A binder to this site on a Streptomyces phosphopantetheine-binding protein had to cover exposed leucines on a helix while also accommodating the glutamates beside them and the polar loops nearby. Burying hydrocarbon is generally favorable, but taking water away from a charged group is costly unless a new partner replaces it.

Target sequence: MNAIQDRVTTILTSKFGVKPEELQGDVVLADLRFDSLALLELALTFSEEFDIFVAHDELSIDHTVIDTVSLVEAKGVSA

Starting nanobody (VHH): QVQLVESGGGLVQAGGSLRLSCAASGRTFNIKLMGWFRQAPGKEREFVAVVWVRNGITDYAHSVKGRFTISRDNAKNTVYLQMNSLKPEDTAVYYCAVIRTDDSGRFEHYWGQGTQVTVSS

Predicted starting complex, target first:
């Protein structure tokens, strides 16, 4: 289990109202009811939780949850 | 609750400038983001600009980069939007937005009432 994936999953369930059963498979953020404000809130959370900067256009409702984990990893974050 | 008071909108010719301001009052502790969205008739509200309170980093919609500048006065909990080189497509109601967290870390977001910006060609 990827430690960053665990932290992202916790963020989604604890701050964004995502239920654990909604995190199955290649679920996309649109199916988790994300809109442009929620994407900005997610970018803020990633930036603060991981001490990085995530711009508003680096996240999309078409991204899967795994894509967001990959984004955080690409910023140089390690577990 | 956070109360947001916007000012600075109006009518301006293309190529002109306007400066919007938004003062936050009330429960202003734990503000994380201050920024601007806009909504043109018949369109969805869209992101314009934001400033991260913690580190002062700014971010802009592609359509306004280089023309708009967001800034914040920490002492006054006030955010500004300097809009230069205005185009007719910038015509919209501009909304101030604040994102804060409550005591349990959940997001609360607040909107101003909006200020009309009209750019004539």
């Amino acid at each position: 289990m990827n430690a960053i994936q665990d932290r992202v999953t916790t963020i989604l369930t604890s701050k964004f109202g995502v239920k654990p059963e909604e995190l199955q498979g290649d679920v996309v953020l649109a199916d988790l009811r994300f809109d442009s404000l929620a994407l900005l809130e997610l970018a803020l959370t990633f930036s603060e939780e991981f001490d990085i900067f995530v711009a508003h256009d680096e996240l999309s409702i078409d991204h899967t949850v795994i894509d967001t984990v990959s984004l955080v990893e690409a910023k140089g974050v390690s577990a | 609750q956070v109360q947001l008071v916007e000012s600075g909108g109006g009518l301006v010719q293309a190529g002109g400038s306007l400066r919007l301001s938004c003062a936050a009052s009330g429960r202003t502790f734990n503000i994380k983001l201050m920024g601007w969205f806009r909504q043109a008739p018949g369109k969805e509200r869209e992101f314009v600009a934001v400033v991260w309170v913690r580190n002062g980093i700014t971010d802009y919609a592609h359509s306004v980069k280089g023309r708009f500048t967001i800034s914040r006065d920490n002492a006054k909990n006030t955010v500004y939007l300097q809009m230069n080189s205005l185009k007719p497509e910038d015509t919209a109601v501009y909304y101030c937005a604040v994102i804060r967290t409550d005591d349990s870390g959940r997001f609360e977001h607040y909107w101003g009432q909006g200020t009309q910006v009209t750019v004539s060609s």

Every structure and outcome here came from a structure prediction model, and binding was never measured. Residues are numbered sequentially along each chain, not by an antibody scheme. Each variant was made from, and compared with, the best design so far.

## Variant 1: I57V

Binder I57, in CDR2, rested against target F53. Shortening it to valine was predicted to be tolerated, with no gain, and isoleucine was kept. Valine still reached F53, suggesting that this contact did not need the extra carbon.

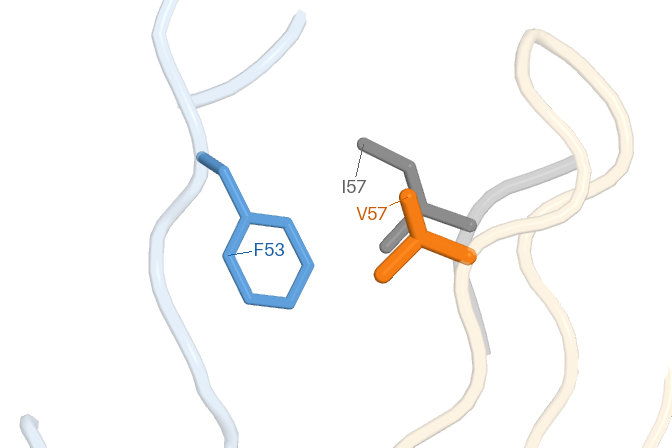
I57V beside target F53, with the old side chain in gray, the new one in orange and the target in blue. In every panel, a dashed line is a polar contact in that particular model; only those that persist from model to model count as bonds in the text.

## Variant 2: N55R

Binder N55, also in CDR2, had no consistent partner on the target. With arginine there, the variant outperformed the starting design in silico, and N55R was carried forward. The new side chain formed a salt bridge with target D51, probably because it supplied both reach and a complementary charge.

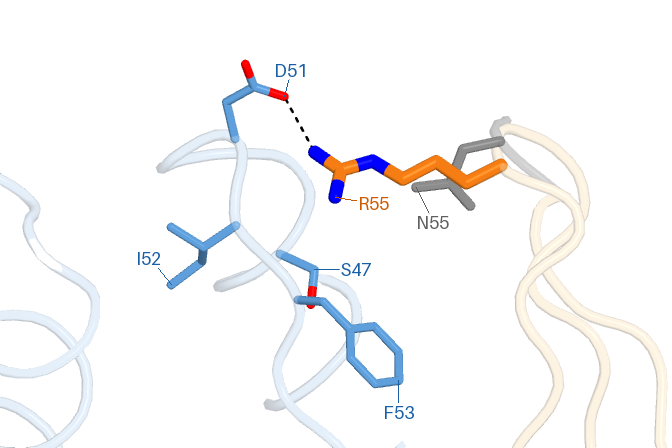
N55R with target S47, D51, I52 and F53.

## Variant 3: V50Y

V50 in the binder's CDR2 only grazed target L40. Tyrosine left the modelled interface about as good as before and was not adopted. Its ring packed against L40, but binder F47 lost its contact with that leucine, so the mutation may have traded one contact for another.

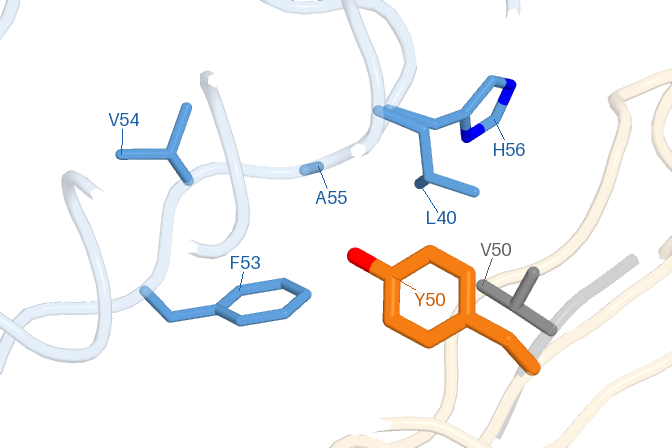
V50Y near target L40 and the stretch from F53 to H56.

## Variant 4: D59F/I99R

Binder D59 in CDR2 lay against target F53, A55 and H56, hydrogen bonding to both the backbone and side chain of H56. In CDR3, I99 touched target L37. The double mutation was predicted to be severely damaging and was discarded. No reliable pose emerged, so new contacts could not be assigned. Losing the hydrogen bonds or placing a charge by a leucine could each have contributed.

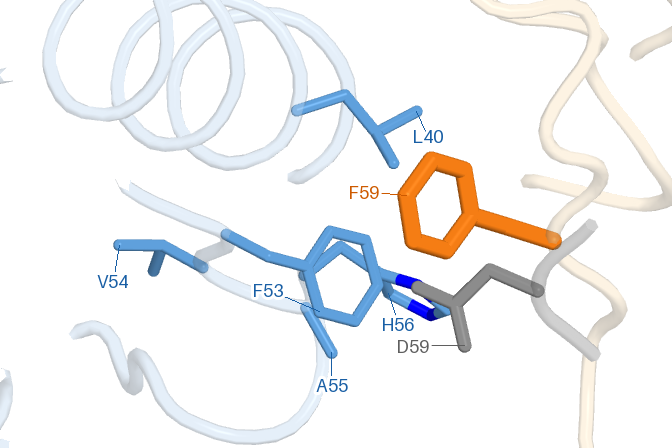
D59F with target L40, F53, V54, A55 and H56.

## Variant 5: R55E/G105L

Binder R55 paired with target D51, while the backbone of G105 in CDR3 hydrogen bonded to target K15. This variant underperformed in silico and was dropped. L105 preserved the backbone bond, but E55 lay against target F53 with no salt bridge, and binder D59 lost contacts with target A55 and H56. Charge reversal near an aspartate was a plausible cause, although the two mutations were not separated.

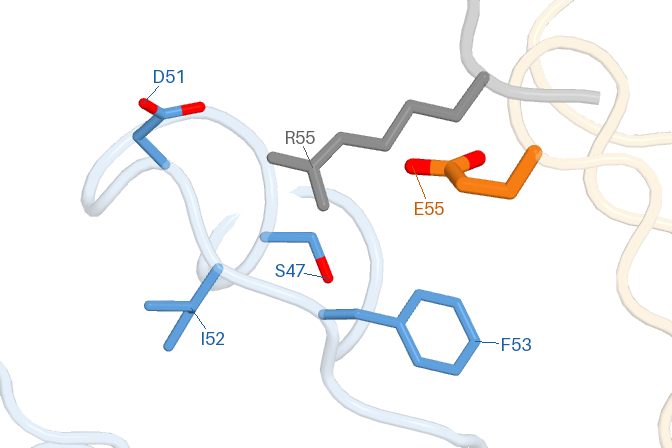
R55E alongside target S47, D51, I52 and F53.

## Variant 6: D59E

This mutation lengthened the binder aspartate that hydrogen bonded to target H56. The prediction was essentially unchanged, and aspartate stayed. Glutamate bonded to the backbone of target H56 and D57, but lost the bond to the histidine side chain and brought its charge close to that of D57. These effects may have cancelled.

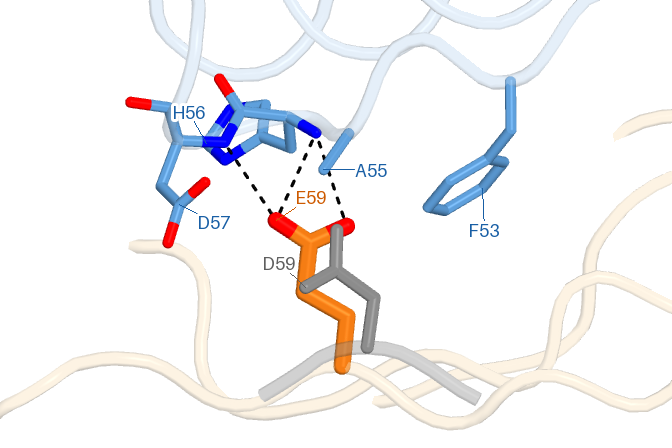
D59E with target F53, A55, H56 and D57.

## Variant 7: L33E/F107W

Binder L33 in CDR1 contacted target L40, and F107 in CDR3 lay on target E41 and L44. The modelled interface deteriorated, and neither mutation was kept. E33 now touched target L44, while W107 packed against L44 and T45 and hydrogen bonded to the threonine. A carboxylate against a leucine may have been costly, but the larger ring could also have been responsible.

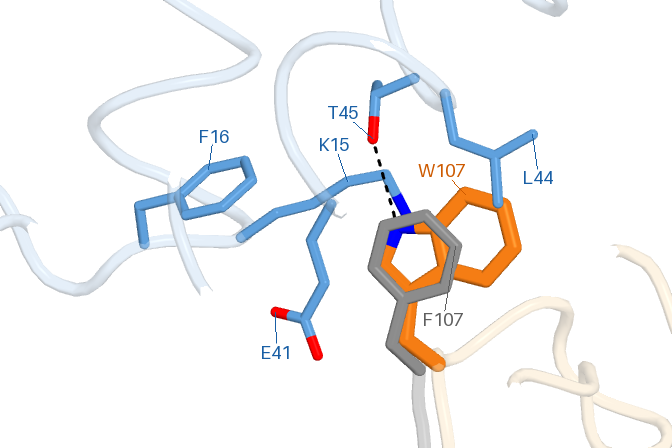
F107W among target K15, F16, E41, L44 and T45.

## Variant 8: G105R/H109Y

In the binder's CDR3, G105 bonded through its backbone to target K15, and H109 touched target L37 and hydrogen bonded to E41. The pair underperformed badly in silico and was rejected. R105 made only glancing contact with K15, without the backbone bond, while Y109 still bonded to E41 but left L37. Repulsion between arginine and lysine, the lost leucine contact, or both might explain the result.

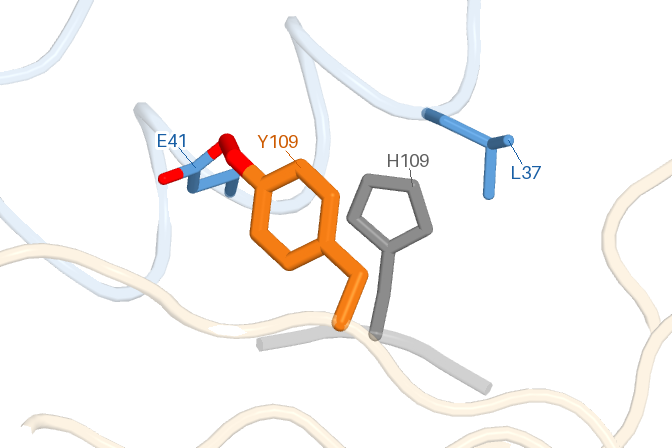
H109Y beside target L37 and E41.

## Variant 9: W52E/R54P

Binder W52 in CDR2 spread across target A43, L44, S47 and F53, and nearby R54 at this stage formed a salt bridge with target E48. Replacing both was predicted to be damaging, so both stayed. E52 scarcely reached target L44 and S47, and P54 had no stable contact. The loss of broad aromatic packing was a likely contributor, though the salt bridge disappeared with it.

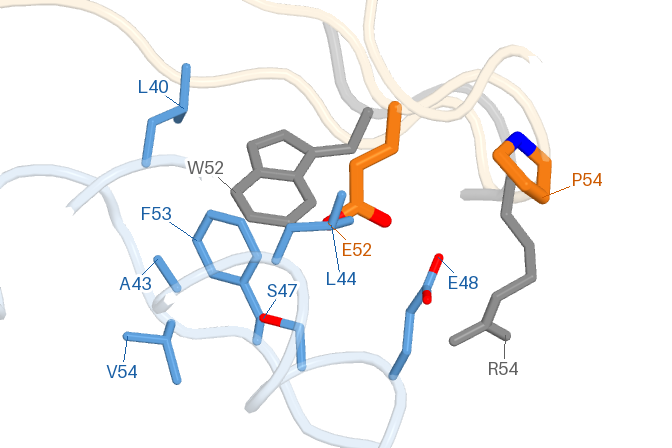
W52E/R54P with target residues including A43, L44, S47, E48 and F53.

## Variant 10: R55S

Serine replaced the binder arginine that paired with target D51. The modelled interface worsened, and arginine was retained. S55 found no lasting partner. Together with the earlier asparagine and glutamate, this suggested that a long, positive side chain suited the position in this pose.

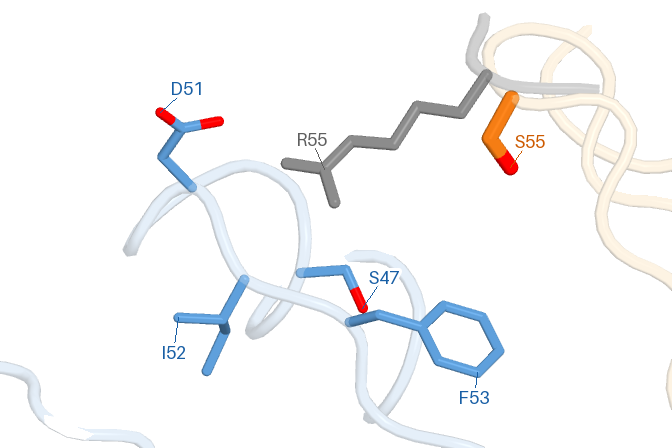
R55S near target S47, D51, I52 and F53.

## Variant 11: D59G

This mutation removed the binder side chain that met target F53, A55 and H56. It underperformed in silico and was set aside. Glycine only brushed H56, and binder R55 lost its salt bridge to target D51. A new backbone hydrogen bond from binder Y60 to target H56 apparently did not compensate.

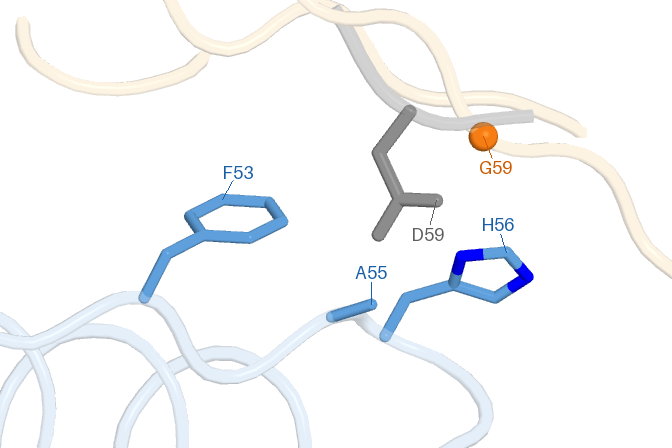
D59G beside target F53, A55 and H56.

## Variant 12: D59Y

The same binder aspartate, with its hydrogen bonds to target H56, was exchanged for tyrosine. The mutation was predicted to be damaging and was not kept. The ring packed against target F53 and A55, and the residue bonded to the backbone of target V54, but contact with H56 was gone. The new interactions seemed to be worth less than those they replaced.

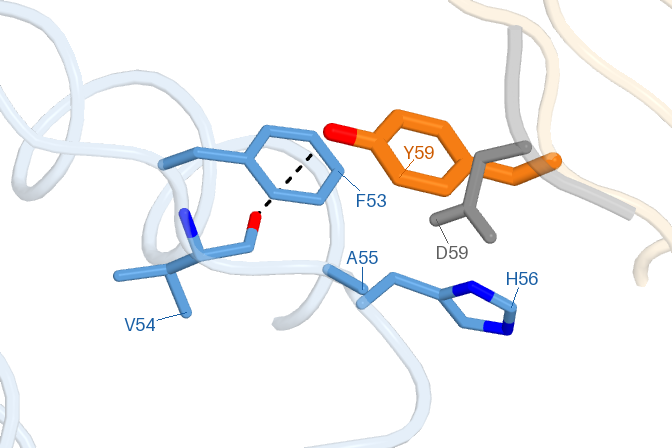
D59Y with target F53, V54, A55 and H56.

## Variant 13: L33F

Binder L33 sat against target L40. With phenylalanine the design performed about equally in silico, so leucine remained. The ring settled on target L44, while binder K32 and W52 lost contact with that residue and W52 gained target E48 and D51. The added bulk appeared to redistribute packing without improving it.

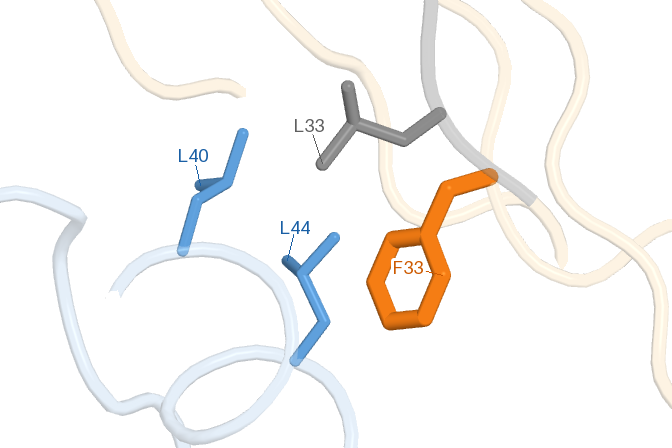
L33F with target L40 and L44.

## Variant 14: G105N

Binder G105 held target K15 through a backbone hydrogen bond. Asparagine was predicted to be tolerated but offered no advantage and was not adopted. The bond persisted, as it had with leucine, suggesting that it did not require glycine.

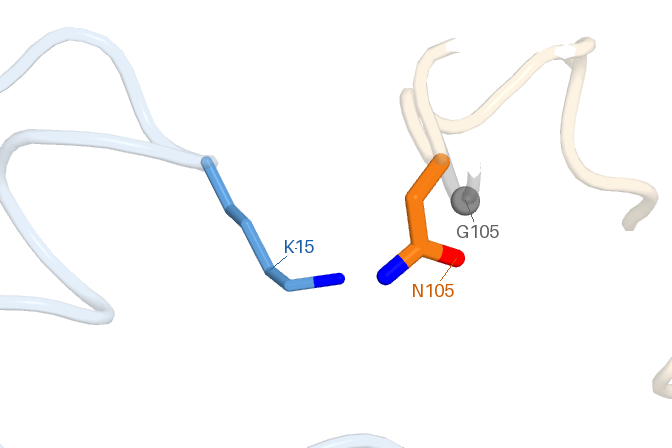
G105N next to target K15.

## Variant 15: R54P/F107S

Binder R54 paired with target E48, and F107 covered target E41 and L44. The modelled interface improved greatly, and this became the best design so far. The nanobody shifted on the target. S107 hydrogen bonded to target E41 and made a backbone-to-backbone bond with K15, while P54 rested on target E48. Binder V50 gained target L44, and W52 exchanged target A43 and F53 for packing on T45 and a hydrogen bond to E48.

A small hydroxyl group may have suited the glutamate better than a phenyl ring did, and proline may have stiffened CDR2. Neither mutation was tried alone, and R54P had also appeared in an unfavorable pair, so the credit belonged to the combination.

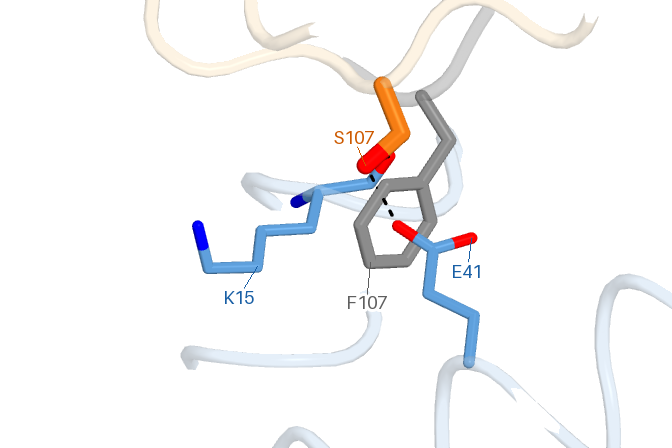
F107S with target K15 and E41, the old binder superimposed on the new pose.

## Variant 16: I57P

In the shifted pose, binder I57 touched both L44 and F53 of the target. Proline was predicted to be highly damaging and was rejected. It made no sustained contact, binder V50 lost target L44, and W52 lost target T45 and its bond to E48. Because proline restricts the backbone and lacks an amide hydrogen, it may have distorted CDR2 in a way that valine, in the earlier pose, had not.

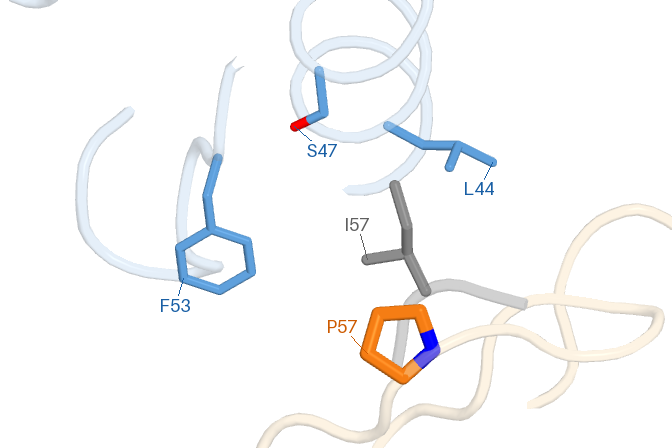
I57P near target L44, S47 and F53.

## Variant 17: S107E

Binder S107 hydrogen bonded to target E41 and to the backbone of target K15. With glutamate, the modelled interface deteriorated sharply, and serine was kept. Both bonds vanished, and the new carboxylate sat close to E41, making repulsion a likely cause. Binder P54, R55 and I57 also lost contacts, so the disturbance extended to CDR2.

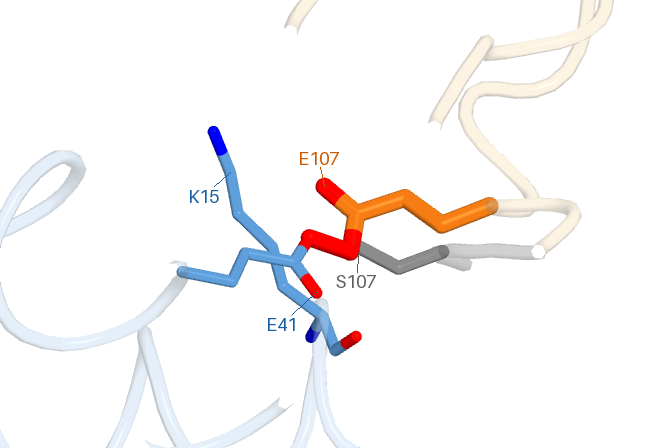
S107E beside target K15 and E41.

## Variant 18: D59R

Binder D59 still touched target H56 and bonded to its backbone and side chain. The arginine variant outperformed the best design so far in silico and was carried forward. R59 packed against target L44 and F53 and hydrogen bonded to S47 and the backbone of V54. Binder K32 gained a salt bridge to target E41, though it also approached the like charge of K15, and binder V50, W52 and P54 gave up some packing.

Arginine probably helped by combining a long stem for packing with a tip that donates hydrogen bonds. The other substitutions here preceded the shift in pose, so its advantage may have depended on that shift.

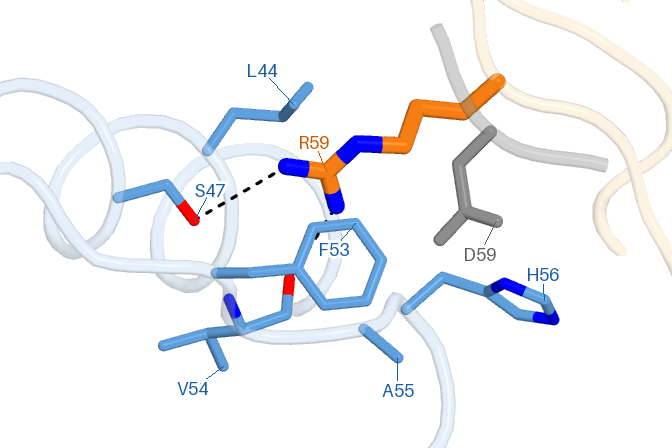
D59R with target L44, S47 and the stretch from F53 to H56.

## The final design

The best design overall carried R54P/N55R/D59R/F107S. It far outperformed the starting nanobody in silico, and its interface was predicted with confidence.

Final sequence: QVQLVESGGGLVQAGGSLRLSCAASGRTFNIKLMGWFRQAPGKEREFVAVVWVPRGITRYAHSVKGRFTISRDNAKNTVYLQMNSLKPEDTAVYYCAVIRTDDSGRSEHYWGQGTQVTVSS

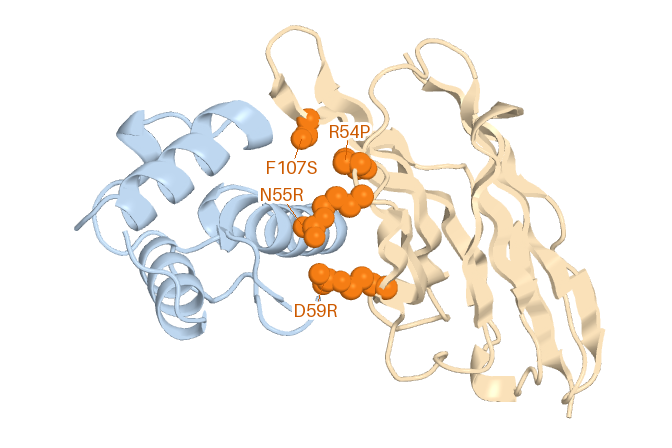
The whole final complex, with the target in pale blue, the binder in pale orange and the side chains that differ from the start as orange spheres.

## What the predictions favored

The predictions favored nonpolar cover for the target's leucines. Binder F37, A97, I99, H109 and W111 surrounded target L37; binder L33, F37, F47 and V50 covered target L40; and binder W52 and R59 lay on target L44. Framework residues thus shared the interface with the CDRs. Larger aromatic side chains at binder positions 33 and 50 brought no benefit.

Around this patch, the favored designs supplied partners for polar groups. Target E41 was met by binder K32, H109 and a small hydroxyl side chain at 107, which arrived together with proline at 54. Target E48 accepted a hydrogen bond from binder W52. Arginine was preferred at binder position 55, although its initial salt bridge had given way to packing on target E48 by the end. Position 59 did best with polar side chains that bonded to the target's loop backbone: aspartate or glutamate in the first pose, and arginine in the second.

The single mutations argued against an acid at binder position 107, proline at 57, serine at 55, and glycine or tyrosine at 59. With less certainty, since these came in pairs, the predictions also disfavored putting charges in place of the binder's hydrophobic L33, W52 and I99, or changing G105 to arginine together with H109 to tyrosine.